Student: The target is molybdopterin-guanine dinucleotide biosynthesis protein B from Priestia.

Target sequence: MAHILQVVGYKNSGKTTLVEKIVSYLKKKHVRVATIKHHGHGGEPYNVEGKDSVRHRLAGADVSGVEGGGLFSLSIKKEKWMLDELIELYRFFSIEMIIVEGYKEEAYPKICLVKSEEDVHMLKNLSNVLLVLTWGPIPEGPYPVYSIHSNEFTEWLGNYFKEVMNDESTI

Starting minibinder: DYIEFASFLEDLGLRIYVFPEPDPNDPDGKLVAWLHIELRDEKGNRALFEKISDNALEFARKHAGVDLDDQ

Modelled complex:
């Protein structure tokens, strides 16, 4: 069963950089890690096949796909894709740890990045906050608060993943 | 809006993304969310390739609400 950790914070709080560091750490530990990131504002992903011809979509179907020559492609239409459905997809692929960037409304365990006093106000609406990583502000709350470059955060992170991955046999 | 996935599965090239595209069944071309899964067998691990592609099809059966006769 895959474990879920969210990384949340406002724009430019360092979320993407932290996610990259966490992924790099987990890869060095040989953990099958994956990420989910929602891009809420315009533009095309640079890896979207929509610029290349989409040749094998079945007309009128909610699903289209093709296989051949060591290539498999599948496309699935829905009105909306919910986070728990996207997480389920990764569980079909035997992923052990999923790092979710954003989705502040969700209740998975999370690390929260704060940079300004406005970011501190965000904390009041979050659930399941494991710690706060800060550029400066020190919020009051039931969670540890570490500076973004602190040794305490690095040690916390290592201990957290050690415990989470060791408890995988426990229901 | 789009959703970007990154994963590090050994021996396979895997891309997953959600991107808005026109619904072919909507005469006005309303945008709907398309989940795209692309898998390449980069190192000849055919057993893993088939396992992951079969799992993707099973996911599609559960979530698309479609008749699965096209397998």
């Amino acid at each position: 069963m895959a474990h879920i950790l969210q990384v949340v914070g406002y724009k430019n709080s360092g979320k993407t950089t932290l996610v990259e560091k966490i992924v790099s750490y987990l890869k060095k530990k040989h953990v099958r890690v994956a990420t989910i990131k929602h891009h809420g504002h315009g533009g095309e992903p640079y890896n979207v096949e929509g610029k290349d011809s989409v040749r094998h979509r079945l007309a009128g179907a909610d699903v289209s796909g093709v296989e051949g020559g060591g290539l498999f492609s599948l496309s699935i239409k829905k009105e909306k894709w919910m986070l728990d459905e996207l997480i389920e997809l990764y569980r079909f692929f035997s992923i052990e740890m999923i790092i979710v960037e954003g989705y502040k409304e969700e209740a998975y365990p999370k690390i929260c990045l704060v940079k300004s006093e406005e970011d501190v106000h965000m904390l009041k609406n979050l659930s399941n906050v494991l710690l706060v990583l800060t550029w400066g502000p020190i919020p009051e709350g039931p969670y540890p608060v570490y500076s973004i470059h602190s040794n305490e955060f690095t040690e916390w992170l290592g201990n957290y993943f050690k415990e989470v991955m060791n408890d995988e046999s426990t229901i | 809006d789009y959703i970007e996935f990154a994963s590090f599965l050994e021996d396979l090239g895997l891309r997953i993304y959600v991107f808005p595209e026109p619904d072919p069944n909507d005469p006005d071309g309303k945008l709907v969310a398309w989940l795209h899964i692309e898998l390449r067998d980069e190192k000849g691990n055919r057993a893993l390739f088939e396992k992951i592609s079969d799992n993707a099809l099973e996911f599609a059966r559960k979530h698309a609400g479609v008749d699965l006769d096209d397998q």

Tutor: All structures and outcomes here are computed predictions, so experiments might show something different.

Student: Is binding preserved in the first trial, p.Phe8Met/p.Leu35Phe/p.Phe49Met/p.Leu57Ser?

Tutor: No, predicted binding is greatly reduced. Originally, binder Phe8 rests on target Val23 and Lys27, Leu35 on target Trp81 and Leu89, and Phe49 and Leu57 on target Phe72. The variant cannot be placed reliably, so the cause is unclear.

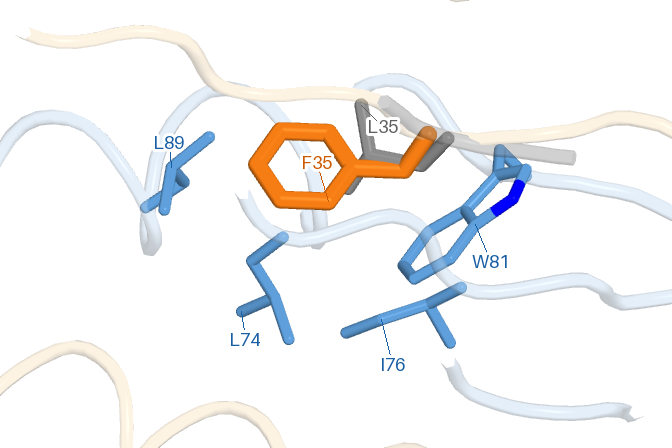
Binder p.Leu35Phe, old side chain gray and new orange, with target Ile76, Trp81 and Leu89 in blue. These views use one predicted model apiece and draw its polar contacts as dashes; some don't hold up in repeat predictions, and the text doesn't count them.

Student: Is p.Phe8Tyr/p.Tyr17Leu/p.Ile37Tyr/p.Ala60Val favourable?

Tutor: No, it is predicted to be strongly unfavourable. Binder Leu17 loses tyrosine's hydrogen bond to the target's Glu49 backbone. On the binder's third strand, Tyr37 reaches target Phe72 and Phe93, while binder Leu39 stops packing against Phe72. The added ring may crowd this hydrophobic patch.

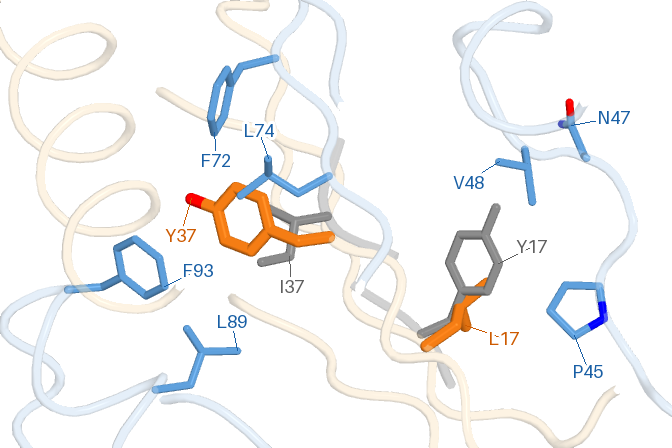
Binder p.Ile37Tyr/p.Tyr17Leu with target Pro45, Val48, Phe72 and Phe93.

Student: How does p.Tyr2Ala/p.His63Lys affect the bound state?

Tutor: The modelled bound state is destabilised. Binder Ala2 keeps the backbone pairing with target His39 but loses tyrosine's packing and additional hydrogen bond there. New salt bridges from binder Lys63 to target Glu85 and Glu88 apparently do not compensate.

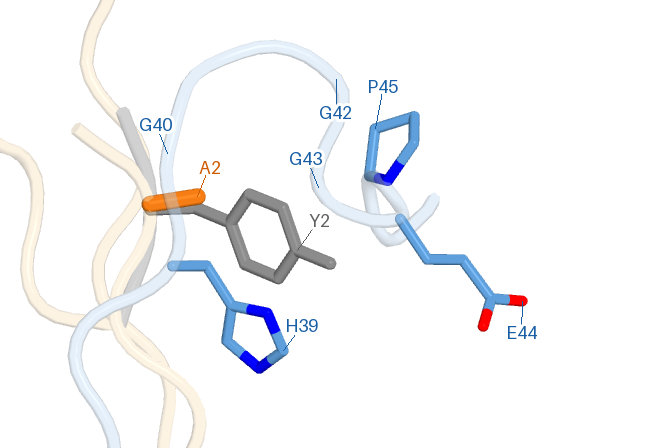
Binder p.Tyr2Ala with target His39, Gly40 and Pro45.

Student: How does p.Ala6Ser/p.Ala33Glu/p.Ser53Ile/p.His63Met compare with the best design so far?

Tutor: It probably outperforms it, and these edits carry forward. Binder Glu33, on the third strand, adds a salt bridge to target Lys80 and a hydrogen bond to the Trp81 backbone. In the binder's helix, Ile53 and Met63 offer greasier surfaces to target Phe72 and Trp81, respectively. No edit can be credited alone.

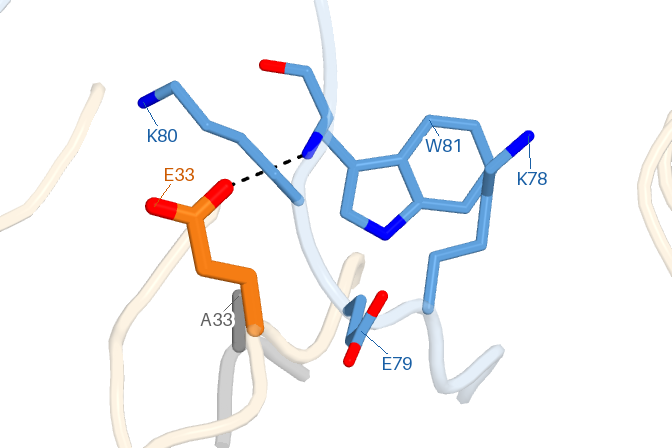
Binder p.Ala33Glu with target Lys78, Lys80 and Trp81.

Student: What is the verdict on p.Asp1Glu/p.Leu9Asn/p.Glu10Asp/p.Ile53Ser?

Tutor: Unfavourable; predicted binding goes down. Binder Glu1 gains a hydrogen bond to target His38, but loop residue Asn9 loses leucine's contact with target Phe93, and Ser53 offers target Phe72 a small polar group. Lost hydrophobic cover may outweigh the gain.

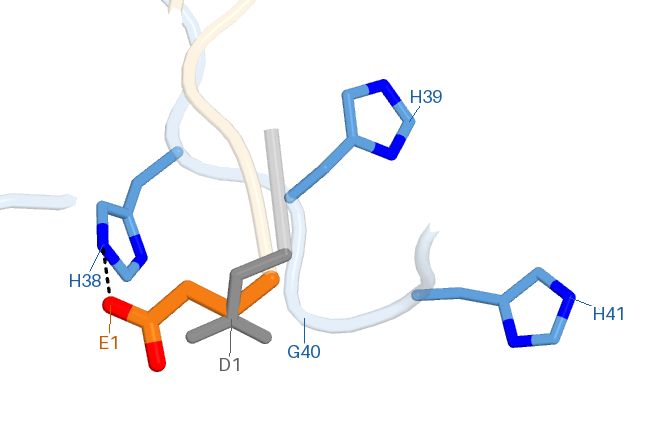
Binder p.Asp1Glu with target His38, His39 and Gly40.

Student: Were the binder to carry p.Asp1Leu/p.Tyr17Phe/p.Glu33Thr/p.Ile53Met, how would it fare?

Tutor: Likely worse than the best design so far. Binder Thr33 keeps the strand pairing but has no charge to bridge to target Lys80, and binder Leu1 lets go of target His38. Either loss could contribute.

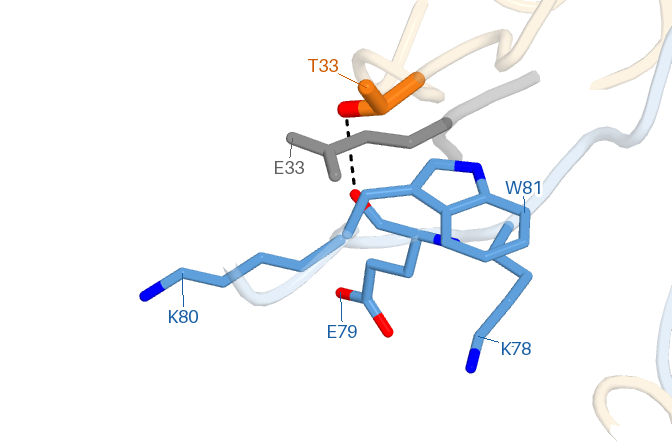
Binder p.Glu33Thr with target Glu79, Lys80 and Trp81.

Student: Is binding preserved with p.Leu35Met/p.Phe59Val?

Tutor: No, it is predicted to fall sharply. In the binder's helix, Phe59 spans target Ile76, Trp81, Glu88, Leu89 and Phe92, whereas valine reaches only Phe92. Although binder Met35 gains contacts, the binder shifts and its Tyr2 unpairs from target His39. Valine may leave the hydrophobic patch underfilled.

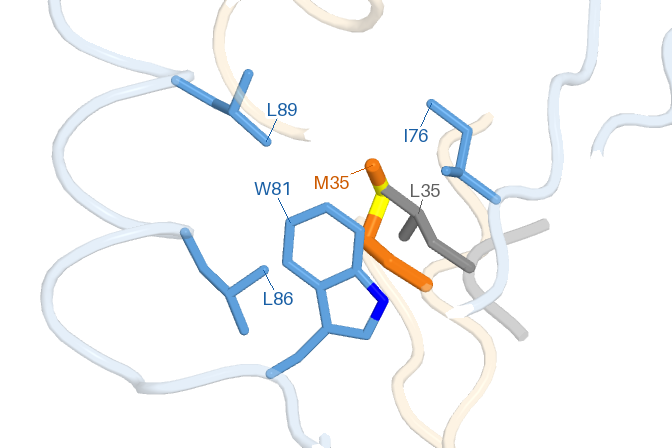
Binder p.Leu35Met with target Ile76, Trp81, Leu86 and Leu89.

Student: Is p.Phe5Met/p.Trp34Phe a favourable change?

Tutor: Yes, the prediction is favourable, and both edits are kept. Binder Met5, on the first strand, still lies against target Ile36, Leu86 and Tyr90. Binder Phe34 retains only target Lys77 among tryptophan's partners. Binder Ile37 regains target Leu89, but the contacts do not readily explain the improvement.

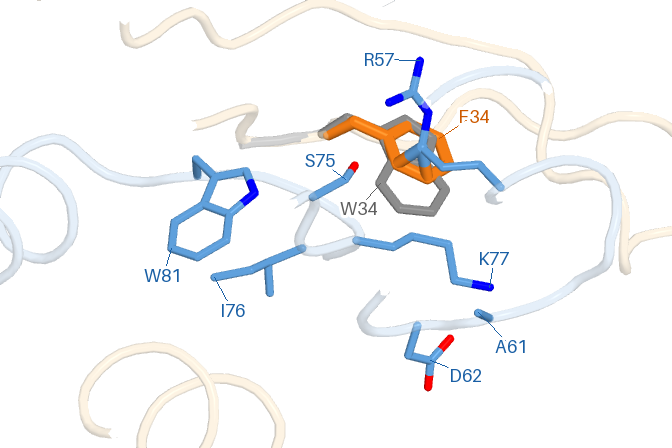
Binder p.Trp34Phe with target Arg57, Ser75 and Lys77.

Student: What does p.Ile3Thr/p.Glu38Gln do to the bound state?

Tutor: Its predicted stability is essentially unaltered, and neither edit is kept. Binder Thr3 trades packing against target His38 and Leu86 for a hydrogen bond to Tyr103, perhaps an even exchange. Binder residue 38 only grazes the target either way.

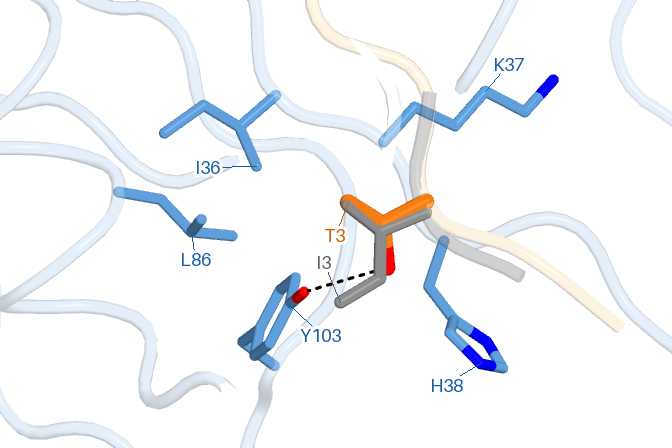
Binder p.Ile3Thr with target His38, Leu86 and Tyr103.

Student: How does p.Leu35His/p.Leu39Val/p.Asn55Gln/p.Leu68His measure up?

Tutor: It probably underperforms the best design so far by a wide margin. Binder His35 hydrogen-bonds to target Trp81 but loses Leu89, and burying a polar ring among hydrophobic residues may be costly. The binder also loses Glu33's salt bridge, Asn55's hydrogen bond to the target's Phe92 backbone, and Leu68's contact with target Val63.

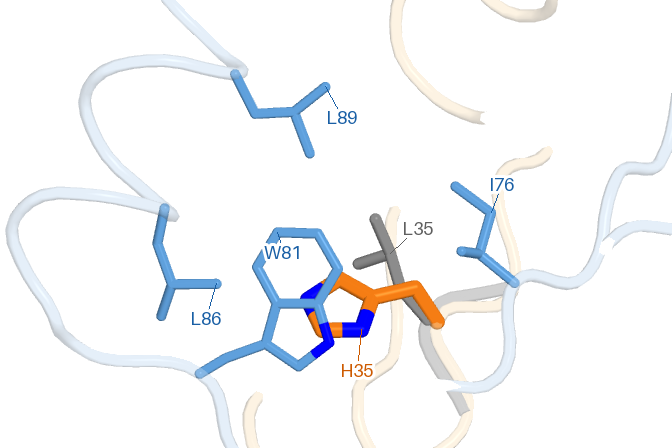
Binder p.Leu35His with target Ile76, Trp81 and Leu89.

Student: What verdict would you give p.Ser6Val/p.Glu33Lys/p.Phe34Leu/p.Phe59Leu?

Tutor: Neutral; predicted binding is about flat, so nothing carries forward. Binder Lys33 gives up the bridge to target Lys80 but lies against Glu79 and Trp81, while binder Leu59 touches only target Phe92. Neither the bridge nor the ring appears indispensable, though gains such as binder Leu34 meeting target Ser75 may compensate.

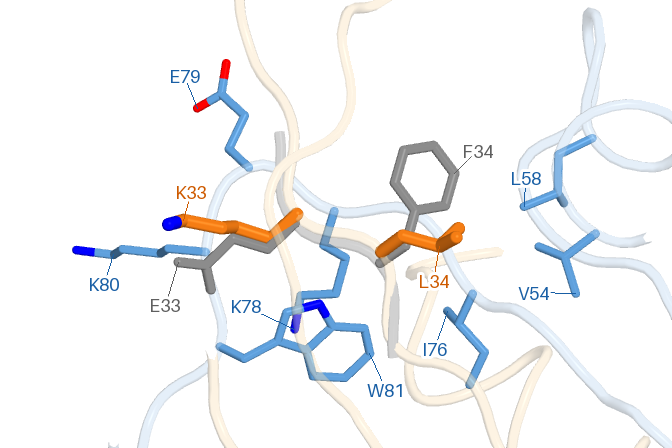
Binder p.Glu33Lys/p.Phe34Leu with target Glu79, Lys80 and Trp81.

Student: How would the binder fare with p.Ile3Leu/p.Tyr17Gly?

Tutor: Likely far worse. Binder Gly17 loses tyrosine's packing against target Pro45 and Val48, and its flexibility may loosen the second strand. Binder Leu3 no longer reaches target Leu86, and the binder's N-terminus loses hydrogen bonds to target His38 and His39.

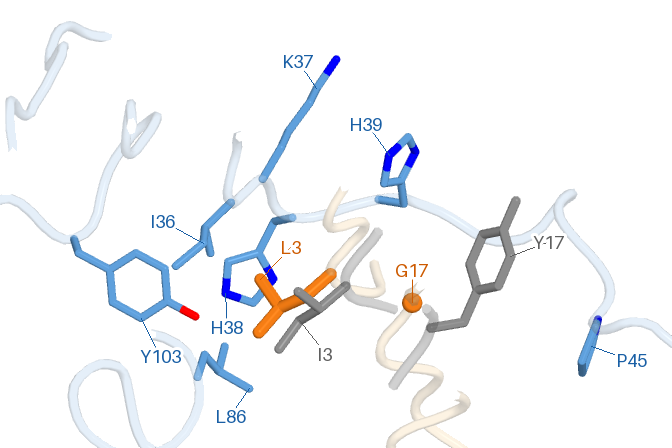
Binder p.Ile3Leu/p.Tyr17Gly with target His38, Pro45 and Leu86.

Student: Does p.Leu14Tyr/p.Phe34Arg/p.Glu58Asp/p.Phe59Trp preserve binding?

Tutor: No, predicted binding is reduced. Binder Arg34 hydrogen-bonds to target Ser75 but brings positive charge beside target Lys77, which loses its salt bridge with binder Asp23, suggesting repulsion. The binder's shorter Asp58 no longer reaches target Phe92, while Trp59 keeps phenylalanine's partners.

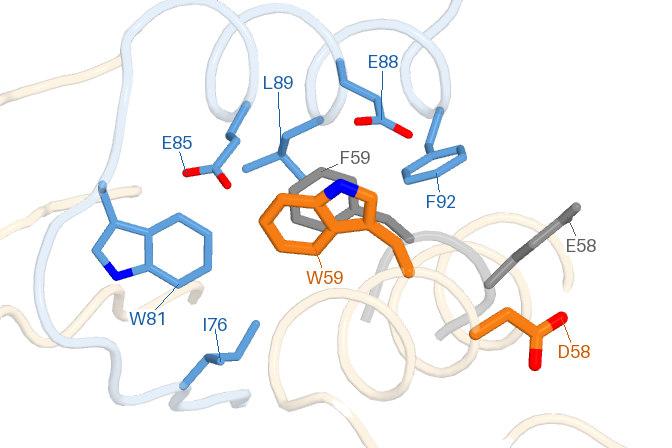
Binder p.Phe59Trp/p.Glu58Asp with target Trp81, Leu89 and Phe92.

Student: Would you call p.Val32Trp/p.Leu39Pro/p.Phe59Met/p.Lys62Asn favourable?

Tutor: No, it is computed to be unfavourable. Binder Pro39 lacks an amide hydrogen, which plausibly explains the lost backbone pairing with target Phe72. The binder shifts, its Asp41 unpairs from target Gly70, and its neutral Asn62 cannot keep lysine's salt bridge with target Glu88.

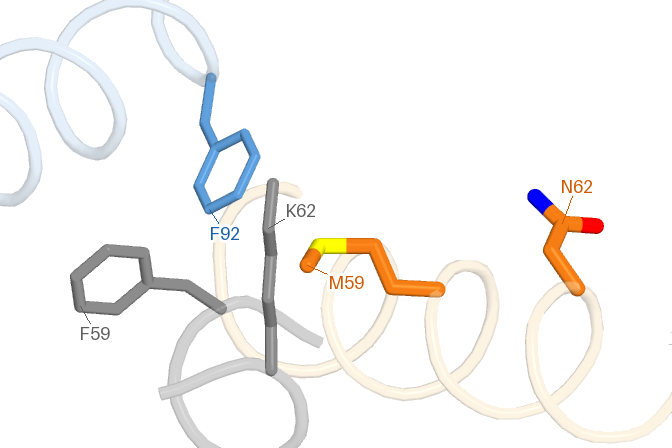
Binder p.Phe59Met/p.Lys62Asn with target Phe92, the old binder overlaid on the new pose.

Student: How would you characterise the bound state with p.Asp1Gly/p.Ser7Ala/p.Leu14Ile/p.Glu38Gln?

Tutor: It is predicted to be stabilised, making this the best design so far. Binder Ala7 meets target Tyr90 where serine touched Ala34. Binder Gln38 settles against target Glu49, perhaps more easily without a negative charge, though the same edit features in an earlier neutral trial. Binder Gly1 and Ile14 lose contacts, so the credit is uncertain.

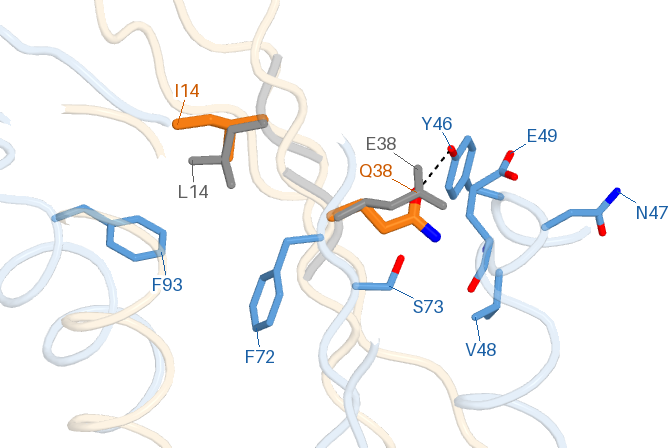
Binder p.Glu38Gln/p.Leu14Ile with target Glu49, Ser73 and Phe93.

Student: How does p.Tyr17Leu/p.Leu35Met compare with that design?

Tutor: It probably matches it, and is not adopted. Binder Leu17 keeps target Tyr46 and adds Pro45, while binder Met35 retains leucine's contacts with target Trp81 and Leu89. Both hydrophobic replacements seem tolerated, suggesting that their earlier setbacks owe more to the accompanying edits.

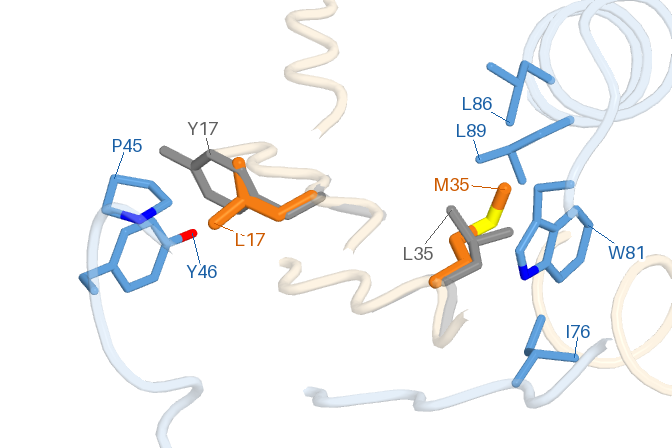
Binder p.Leu35Met/p.Tyr17Leu with target Pro45, Tyr46, Trp81 and Leu89.

Student: What is your verdict on p.Phe34Leu/p.Ile37Phe?

Tutor: Unfavourable; expected binding goes down. Binder Leu34 adds target Ser75, as it does in an earlier neutral trial. Binder Phe37 leaves target Leu89 for Phe72 and Phe93. As with tyrosine, a ring may fit here less well than isoleucine.

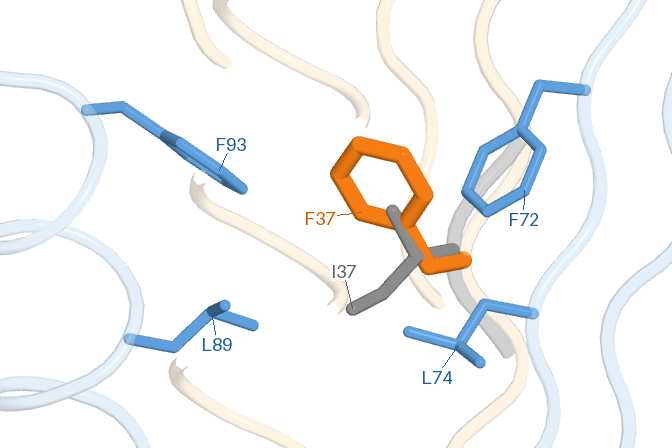
Binder p.Ile37Phe with target Phe72, Leu74, Leu89 and Phe93.

Student: Which design is best overall?

Tutor: The one combining p.Ala6Ser/p.Ala33Glu/p.Ser53Ile/p.His63Met, p.Phe5Met/p.Trp34Phe and p.Asp1Gly/p.Ser7Ala/p.Leu14Ile/p.Glu38Gln. It is predicted to be far better than the start, with a confidently modelled interface.

Final sequence: GYIEMSAFLEDLGIRIYVFPEPDPNDPDGKLVEFLHIQLRDEKGNRALFEKIIDNALEFARKMAGVDLDDQ

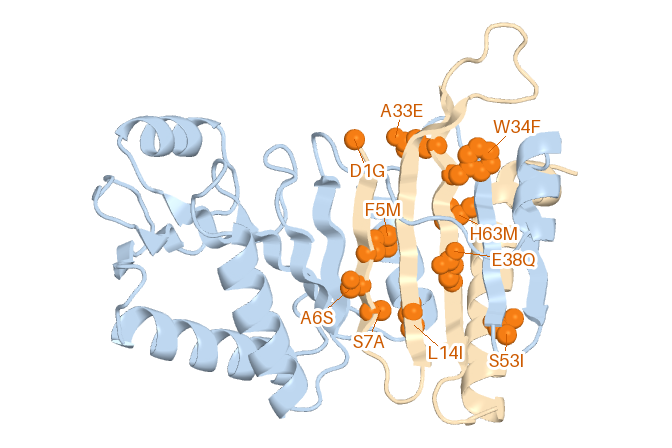
The final complex, target pale blue and binder pale orange, with side chains that differ from the start as orange spheres.

Student: What does this target want from a binder?

Tutor: The predictions favour backbone pairing along two target strands: binder residues 2, 4, 6 and 8 with the stretch from His39 to Val33, and binder residues 33, 35, 37, 39 and 41 with Lys78 to Gly70.

They also favour hydrophobic cover. Binder Met5 suits target Leu86 and Tyr90, leucine or methionine at 35 suits target Trp81 and Leu89, and Ile37 suits target Leu74 and Leu89. From the binder's helix, Phe49, Ile53 and Leu57 cover target Phe72, and Phe59 spans target Trp81 and Phe92, though leucine is tolerated in one combination. Tyrosine or leucine serves at binder position 17. Around these, binder Asp23, Glu33 and Lys62 complement target Lys77, Lys80 and Glu88.

Since the edits come in groups, the warnings are inferences: in the binder, avoid alanine at 2, glycine at 17, positive charge at 34, rings at 35 or 37, proline at 39 and valine at 59.